Replacements in an antibody Fv against a Micromonospora HTH LuxR-type domain-containing protein

Target sequence: MTAPAAQAPAVEISPTDLRALRFLAAGYTVRQTGTRLGLTGSAIAMRLLRMREHIGATTNAHAIAIAVRTGQLDLTETTR

Starting heavy and light chains: VH: QVQLVQSGAELKKPGSSVKVSCKASGYSITFKIINWVKQAPGQGLEWIGRILALNSSTHYNQDFKDKATLTVDKSTNTAYMELSSLRSEDTAVYYCARRSDHALRDWGQGTLVTVSS VL: DIQMTQSPSTLSASVGDRVTITCKASENVGDKLSWYQQKPGKAPKLLIYGASILHTGVPSRFSGSGSGTDFTLTISSLQPDDFATYYCGQFSLYSGTFGQGTKVEVK

Computed backbone of the complex, before any changes:
Amino acid sequence: MTAPAAQAPAVEISPTDLRALRFLAAGYTVRQTGTRLGLTGSAIAMRLLRMREHIGATTNAHAIAIAVRTGQLDLTETTR
Amino acid sequence: QVQLVQSGAELKKPGSSVKVSCKASGYSITFKIINWVKQAPGQGLEWIGRILALNSSTHYNQDFKDKATLTVDKSTNTAYMELSSLRSEDTAVYYCARRSDHALRDWGQGTLVTVSS
Amino acid sequence: DIQMTQSPSTLSASVGDRVTITCKASENVGDKLSWYQQKPGKAPKLLIYGASILHTGVPSRFSGSGSGTDFTLTISSLQPDDFATYYCGQFSLYSGTFGQGTKVEVK
Repeated sequence: MTAPAAQAPAVEISPTDLRALRFLAAGYTVRQTGTRLGLTGSAIAMRLLRMREHIGATTNAHAIAIAVRTGQLDLTETTR
Repeated sequence: QVQLVQSGAELKKPGSSVKVSCKASGYSITFKIINWVKQAPGQGLEWIGRILALNSSTHYNQDFKDKATLTVDKSTNTAYMELSSLRSEDTAVYYCARRSDHALRDWGQGTLVTVSS
Repeated sequence: DIQMTQSPSTLSASVGDRVTITCKASENVGDKLSWYQQKPGKAPKLLIYGASILHTGVPSRFSGSGSGTDFTLTISSLQPDDFATYYCGQFSLYSGTFGQGTKVEVK
């Protein structure tokens, strides 16, 4: 399978947002993810919404796929 | 076990080239960014560049743009760095490393390239 | 290109000392800053990523702080295993730079 035609540069995801996506990919809820990051449920939800808007993702699952496909997130590691 | 294993030490003459391999085991490199790093004897770490295996997208430190070429073979799960027109200044240990979360998490054991007449 | 400047270049310390190493970026790198430890003849090991997140298996005496351009690695109570060279690094999708290193040696 050949790569697609030249693509726009990937949009960078912050280490904090990558950590959030790692927890979601491990099956934590948004609320549980917020707890792990020291954020309220509403704060983490707002953060994830802004991250999705920034990278052009429609869902958190889509954001995880983008992070993995661009090499920013490696799911072979344990969550912390 | 997840690890990166590099090819063995190389002794090269000036003007020749060398290709260092970096084989991943325990995972597929398809969605990984592999970075390459130089360390000359007694010196610090220098970033050479990186490659995203999925589409072979590369970015290089400008100091290495005419020296290093990064490639990947997904079918053998191996990343490569080729150094051209070798000079004595290219004598160094070269590392590959897997990037995640904007950090170099897993490092290969290093490959010593010695350039001498 | 982004330049990373570490201070000090060499640091003499005794077991039990609090050690502080600084790293200054020439441009804002947000929290995309990581710290590495290297001993002679060995590959570097990741200590801290995201400026302050401790990598799995790294002792809790190591901590990182800072954001933007100014970053600090702290070893709260130096142990014999901690005599090594330390590097900061920043790695975006499109660039990467290491600091020049800080050697922590026996006083």

Residues were numbered sequentially along each chain, not by an antibody scheme. All structures were computed, and each change in binding reflected how a structure prediction model rated the variant's interface, not a measurement.

The site included the target's loop around Glu12, the helical stretch from Pro15 to Arg22, and a helix end at Val68 to Thr70 leading into a loop with acidic Asp74 and Glu77. In the starting design, heavy Lys32, Arg98 and Arg105 formed salt bridges to that acidic patch, and heavy Asp101 paired with target Arg22. The light chain lay mainly along target Pro9 to Arg19. Each trial began from the best design so far, called the working design.

1. Heavy Arg99 to Gln replaced a CDR-H3 residue that only grazed target Gly71. The variant scored above the start and became the working design. Gln99 made the same marginal contact, so the contacts did not explain the gain.

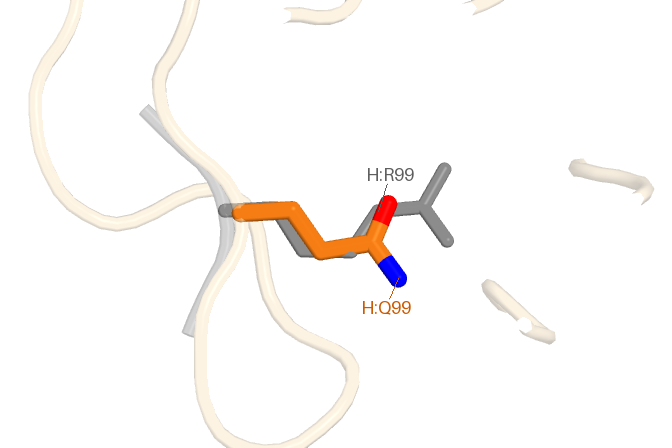
Heavy Arg99 to Gln, with the old side chain gray and the new one orange; target residues, blue in the close-ups, were too distant to be drawn here. Dashes in these pictures mark polar contacts in a single prediction; the discussion ignores those that don't recur across predictions.

2. Heavy Ser56 to Gly and light His55 to Lys were made together, in CDR-H2 and CDR-L2. Neither old residue held a steady target contact in the working design. Predicted binding was about unchanged, and the pair was not kept. The new residues also failed to engage the target, which probably explained the small effect.

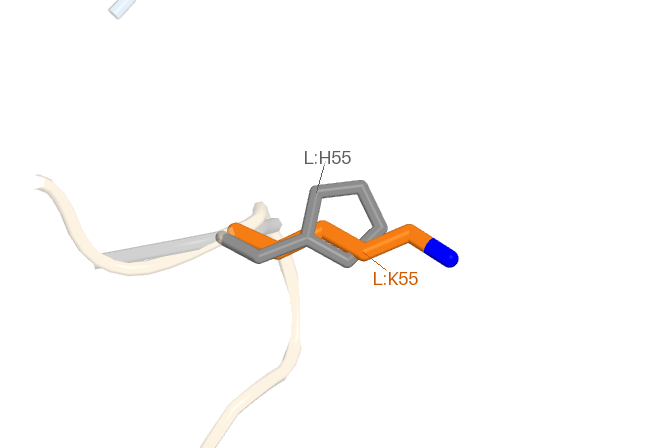
Light His55 to Lys, with no target residue near enough to be drawn.

3. Light Asp31 to Lys reversed the charge of a CDR-L1 residue that rested against target Pro15 and hydrogen-bonded to Thr16. The replacement was predicted to strengthen binding and was carried forward. Lys31 stayed on Pro15 without the hydrogen bond. Elsewhere, heavy Leu54 came against target Arg69, and heavy Phe31 left Val68. A positive charge may have suited the region around acidic target Glu12 better than a negative one, although Lys31 formed no salt bridge.

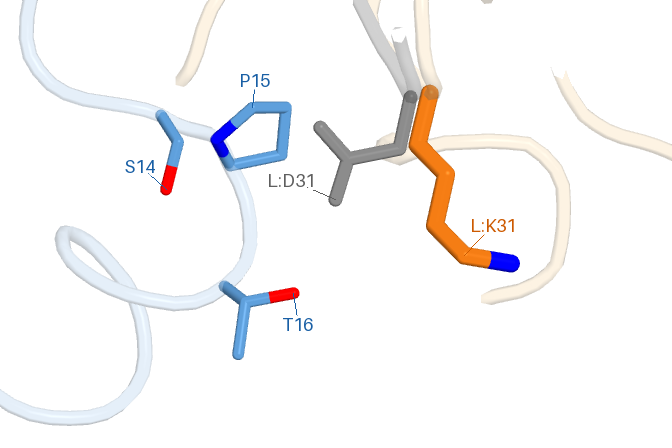
Light Asp31 to Lys, beside target Ser14, Pro15 and Thr16.

4. Heavy Phe31 to Asn was combined with light Leu54 to Gly. The phenylalanine, in CDR-H1, lay against target Arg69, while the leucine, in CDR-L2, just brushed Arg80. By the model, this variant was more likely to bind, and both replacements entered the working design. Asn31 kept the Arg69 contact and added a backbone-to-backbone hydrogen bond with target Gly71, while Gly54 remained at the fringe. Heavy Lys32 lost its packing against target Asp74, and heavy Ser100 lost its hydrogen bond there. The smaller asparagine may have let the backbones meet, but the trial did not separate the two replacements.

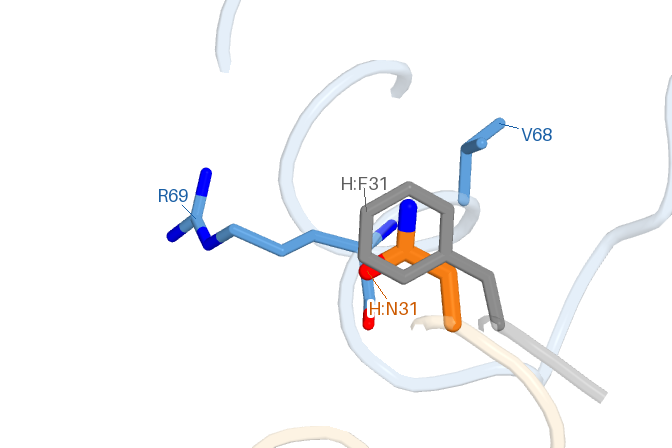
Heavy Phe31 to Asn, beside target Val68 and Arg69.

5. Light Lys31 to Arg exchanged one basic side chain for another at the contact with target Pro15. It scored about level with the working design, and lysine stayed. Arginine lay against Pro15 as well, suggesting that either long, positive side chain served here.

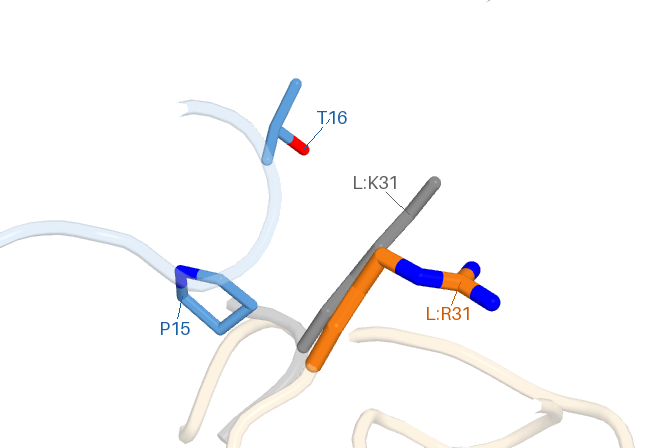
Light Lys31 to Arg, with target Pro15 and Thr16.

6. Heavy His59 to Val altered a CDR-H2 residue with no lasting target contact. The model found the variant about as likely to bind, and it was not adopted. Valine did not engage the target either. Light Tyr94 gained a hydrogen bond to the backbone of target Glu12, without evident benefit.

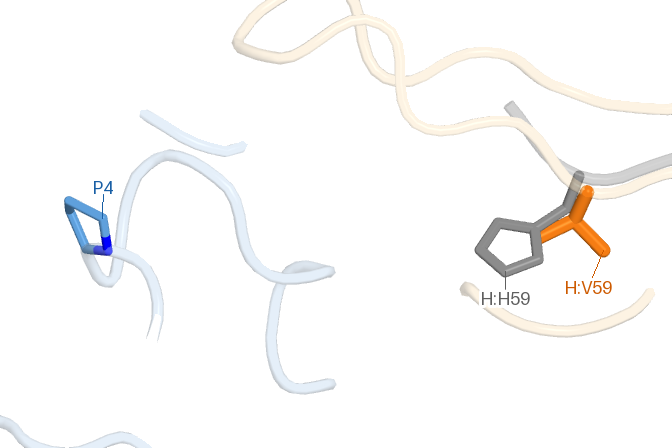
Heavy His59 to Val, with target Pro4.

7. Heavy Asn55 to Tyr was paired with heavy Ser100 to Thr. Asn55, in CDR-H2, sat against target Gln7, and Ser100, in CDR-H3, skimmed Gly71, Gln72 and Asp74. The pair scored below the working design and was dropped. Tyr55 spread over target Ala6, Gln7, Ala8 and Ala10, while Thr100 hydrogen-bonded to the Gln72 backbone and heavy Asn31 to the Val68 backbone. These added contacts did not explain the decline. Holding a probably flexible target terminus, or fitting a branched residue into CDR-H3, could have carried a cost, but neither replacement was tested alone.

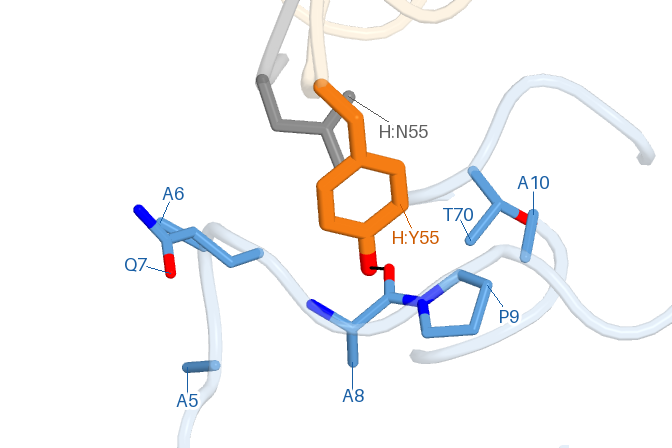
Heavy Asn55 to Tyr, with target Ala5 through Ala10 and Thr70.

8. Light Leu93 to Arg changed a CDR-L3 residue that nestled among target Ala10, Glu12 and Gln72 and hydrogen-bonded to Glu12 through its own backbone. The replacement was predicted to weaken binding greatly, and leucine was retained. Arg93 kept the Glu12 contacts but formed no salt bridge and lost Ala10 and Gln72. Light Tyr94 also lost its bond to the Ala10 backbone. The position apparently needed leucine's nonpolar fit more than a charge opposite to Glu12.

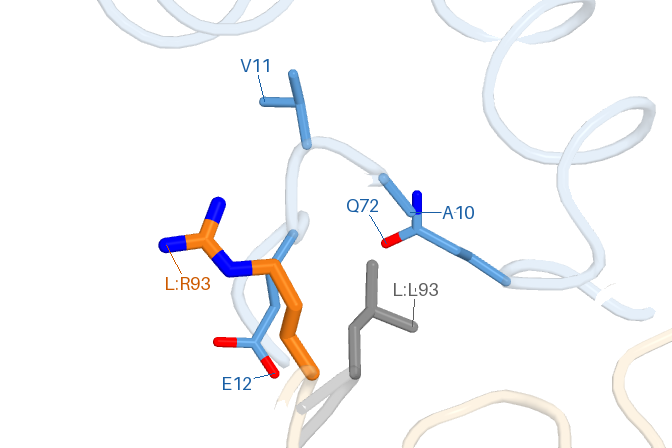
Light Leu93 to Arg, with target Ala10, Val11, Glu12 and Gln72.

9. Heavy Leu52 to Gly removed a CDR-H2 side chain that leaned on target Thr70. Predicted binding hardly moved, and the working design stood. Glycine had no steady target contact, so the packing against Thr70 appeared dispensable.

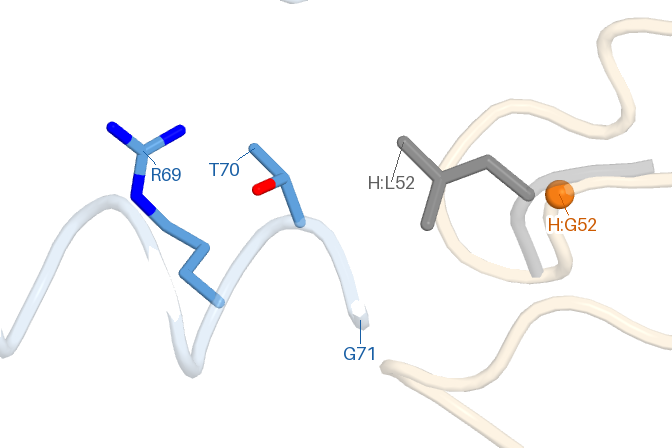
Heavy Leu52 to Gly, beside target Arg69, Thr70 and Gly71.

10. Light Thr56 to Asn replaced a CDR-L2 residue in glancing contact with target Thr78. The variant scored about the same and was not kept. Asn56 made a hydrogen bond to Thr78, but at the edge of the site this may merely have replaced bonds to water.

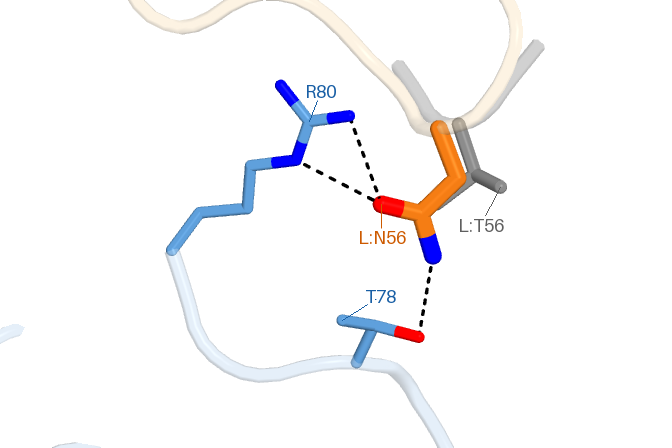
Light Thr56 to Asn, with target Thr78 and Arg80.

11. Heavy Asp101 to Val replaced the CDR-H3 residue that formed a salt bridge with target Arg22 and a backbone-to-backbone hydrogen bond with Gln72. By the model, the variant was far less likely to bind, and it was discarded. It could not be placed confidently on the target, so no new contacts could be assigned. Valine lacked the charge to pair with Arg22, and its branching may also have disturbed the loop's backbone.

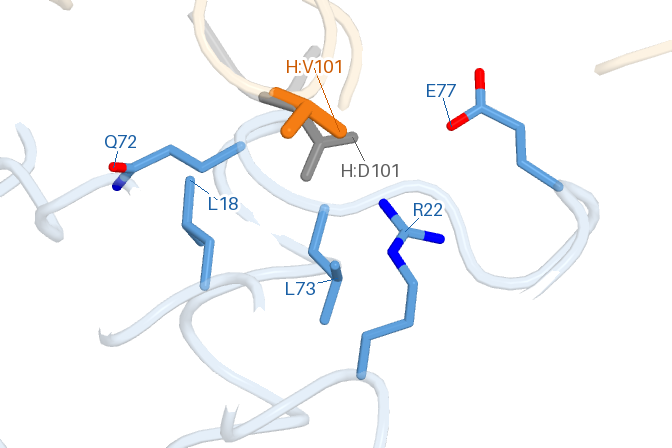
Heavy Asp101 to Val, laid onto the earlier design's pose, with target Leu18, Arg22, Gln72, Leu73 and Glu77.

12. Light Tyr94 to Asn shortened a CDR-L3 residue that hydrogen-bonded to the backbone of target Ala10. Modelled binding stayed much the same, and tyrosine remained. Asn94 held no steady contact, while heavy Arg105 gained a salt bridge with target Asp74. Either the tyrosine's bond mattered little or the new bridge offset its loss.

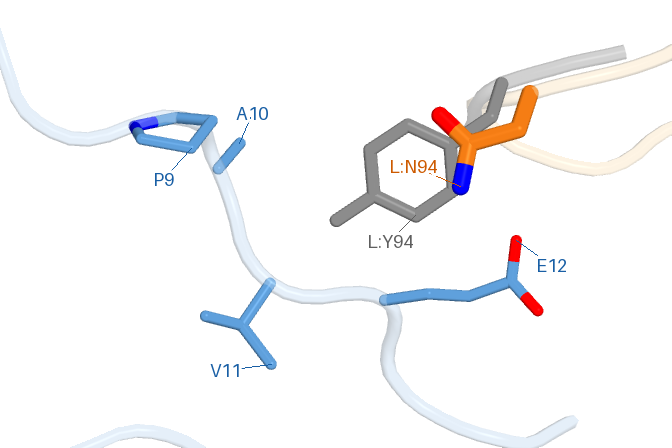
Light Tyr94 to Asn, beside target Pro9 through Glu12.

13. Light Lys31 to His was combined with light Gly54 to Leu, which restored the starting residue. Lys31 lay on target Pro15, and Gly54 scarcely reached Arg80. The combination was predicted to weaken binding and was set aside. His31 still met Pro15, and light Leu54 had no steady contact. Heavy Asn31 lost its backbone bond to target Gly71, heavy Lys32 and Ser100 regained their Asp74 contacts, and light Lys32 packed against Glu12. Histidine's mostly neutral side chain or the shift away from Gly71 could have been responsible, and the replacements' separate effects remained unknown.

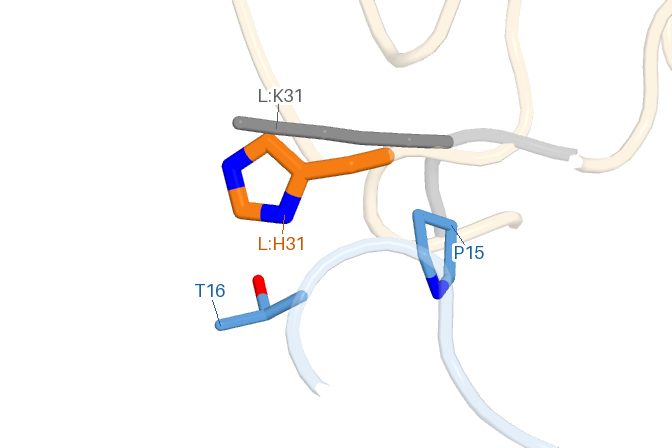
Light Lys31 to His, with target Pro15 and Thr16.

14. Light Leu93 to Tyr put an aromatic ring where leucine touched target Ala10, Glu12 and Gln72. It scored below the working design and was not adopted. Tyr93 preserved leucine's contacts and added both packing against target Thr70 and a hydrogen bond to its backbone, while light Lys32 came against Glu12. The contacts alone did not account for the loss. Taken with arginine's result, it suggested that larger, more polar side chains fitted this spot less well.

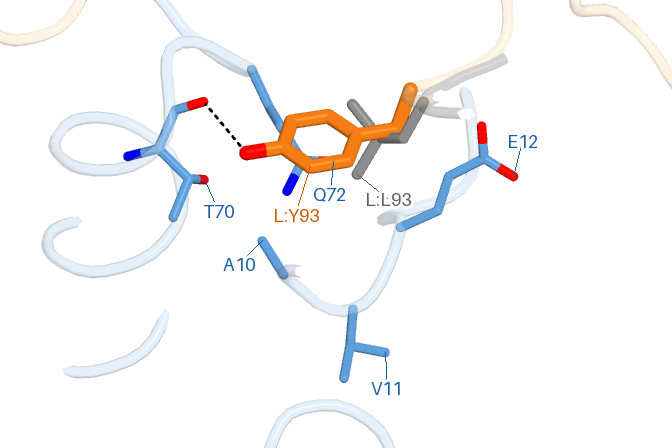
Light Leu93 to Tyr, with target Ala10, Val11, Glu12, Thr70 and Gln72.

15. Heavy Asn31 to Tyr changed the residue that lay on target Arg69 and shared a backbone hydrogen bond with Gly71. The model rated the variant less likely to bind, so asparagine stayed. Tyr31 covered target Val68 and Arg69 but lost the Gly71 bond. Heavy Lys32 and Ser100 returned to target Asp74, and heavy Arg105 stopped packing against Glu77. This resembled the earlier arrangement with phenylalanine, suggesting that a bulky ring here kept the backbones apart.

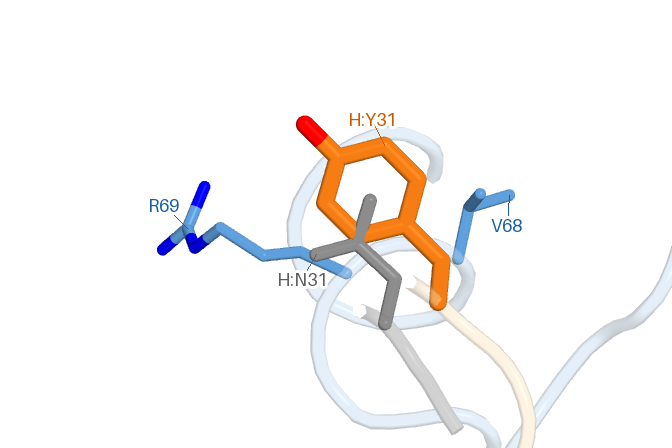
Heavy Asn31 to Tyr, beside target Val68 and Arg69.

The best design was the one reached in trial 4, which scored far above the start and had a confidently predicted interface. It carried heavy Phe31 to Asn, heavy Arg99 to Gln, light Asp31 to Lys and light Leu54 to Gly.

Final sequences: VH: QVQLVQSGAELKKPGSSVKVSCKASGYSITNKIINWVKQAPGQGLEWIGRILALNSSTHYNQDFKDKATLTVDKSTNTAYMELSSLRSEDTAVYYCARQSDHALRDWGQGTLVTVSS VL: DIQMTQSPSTLSASVGDRVTITCKASENVGKKLSWYQQKPGKAPKLLIYGASIGHTGVPSRFSGSGSGTDFTLTISSLQPDDFATYYCGQFSLYSGTFGQGTKVEVK

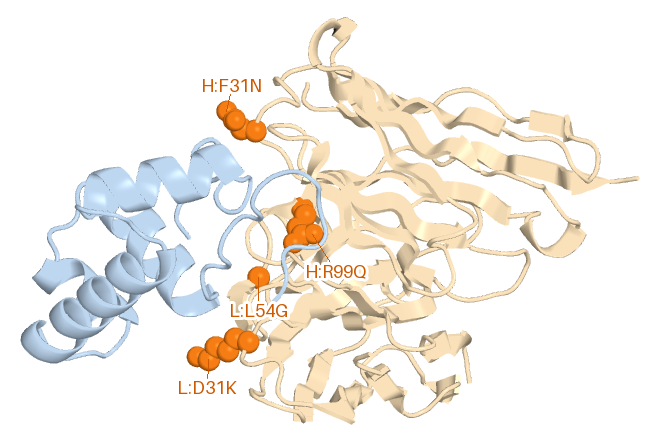
The whole final complex, with the target pale blue, the binder pale orange and the side chains that differed from the start as orange spheres.

Against this target, the predictions most clearly favored aspartate at heavy 101, paired with target Arg22, and nonpolar leucine at light 93, among target Ala10, Glu12 and Gln72. They also favored a small polar residue, asparagine, at heavy 31, with its backbone bonded to target Gly71, along with lysine or arginine at light 31 and glutamine over arginine at heavy 99. Heavy Arg98 and Arg105 at the target's acidic patch, and heavy His102 and light Lys32 at Glu12 and Pro15, also supported the modelled interface but were never varied. The predictions disfavored valine at heavy 101, arginine or tyrosine at light 93, and an aromatic ring at heavy 31. Heavy 52 and 59 and light 56 and 94 tolerated the replacements tried, and extra contacts alone were no reliable route to stronger predicted binding.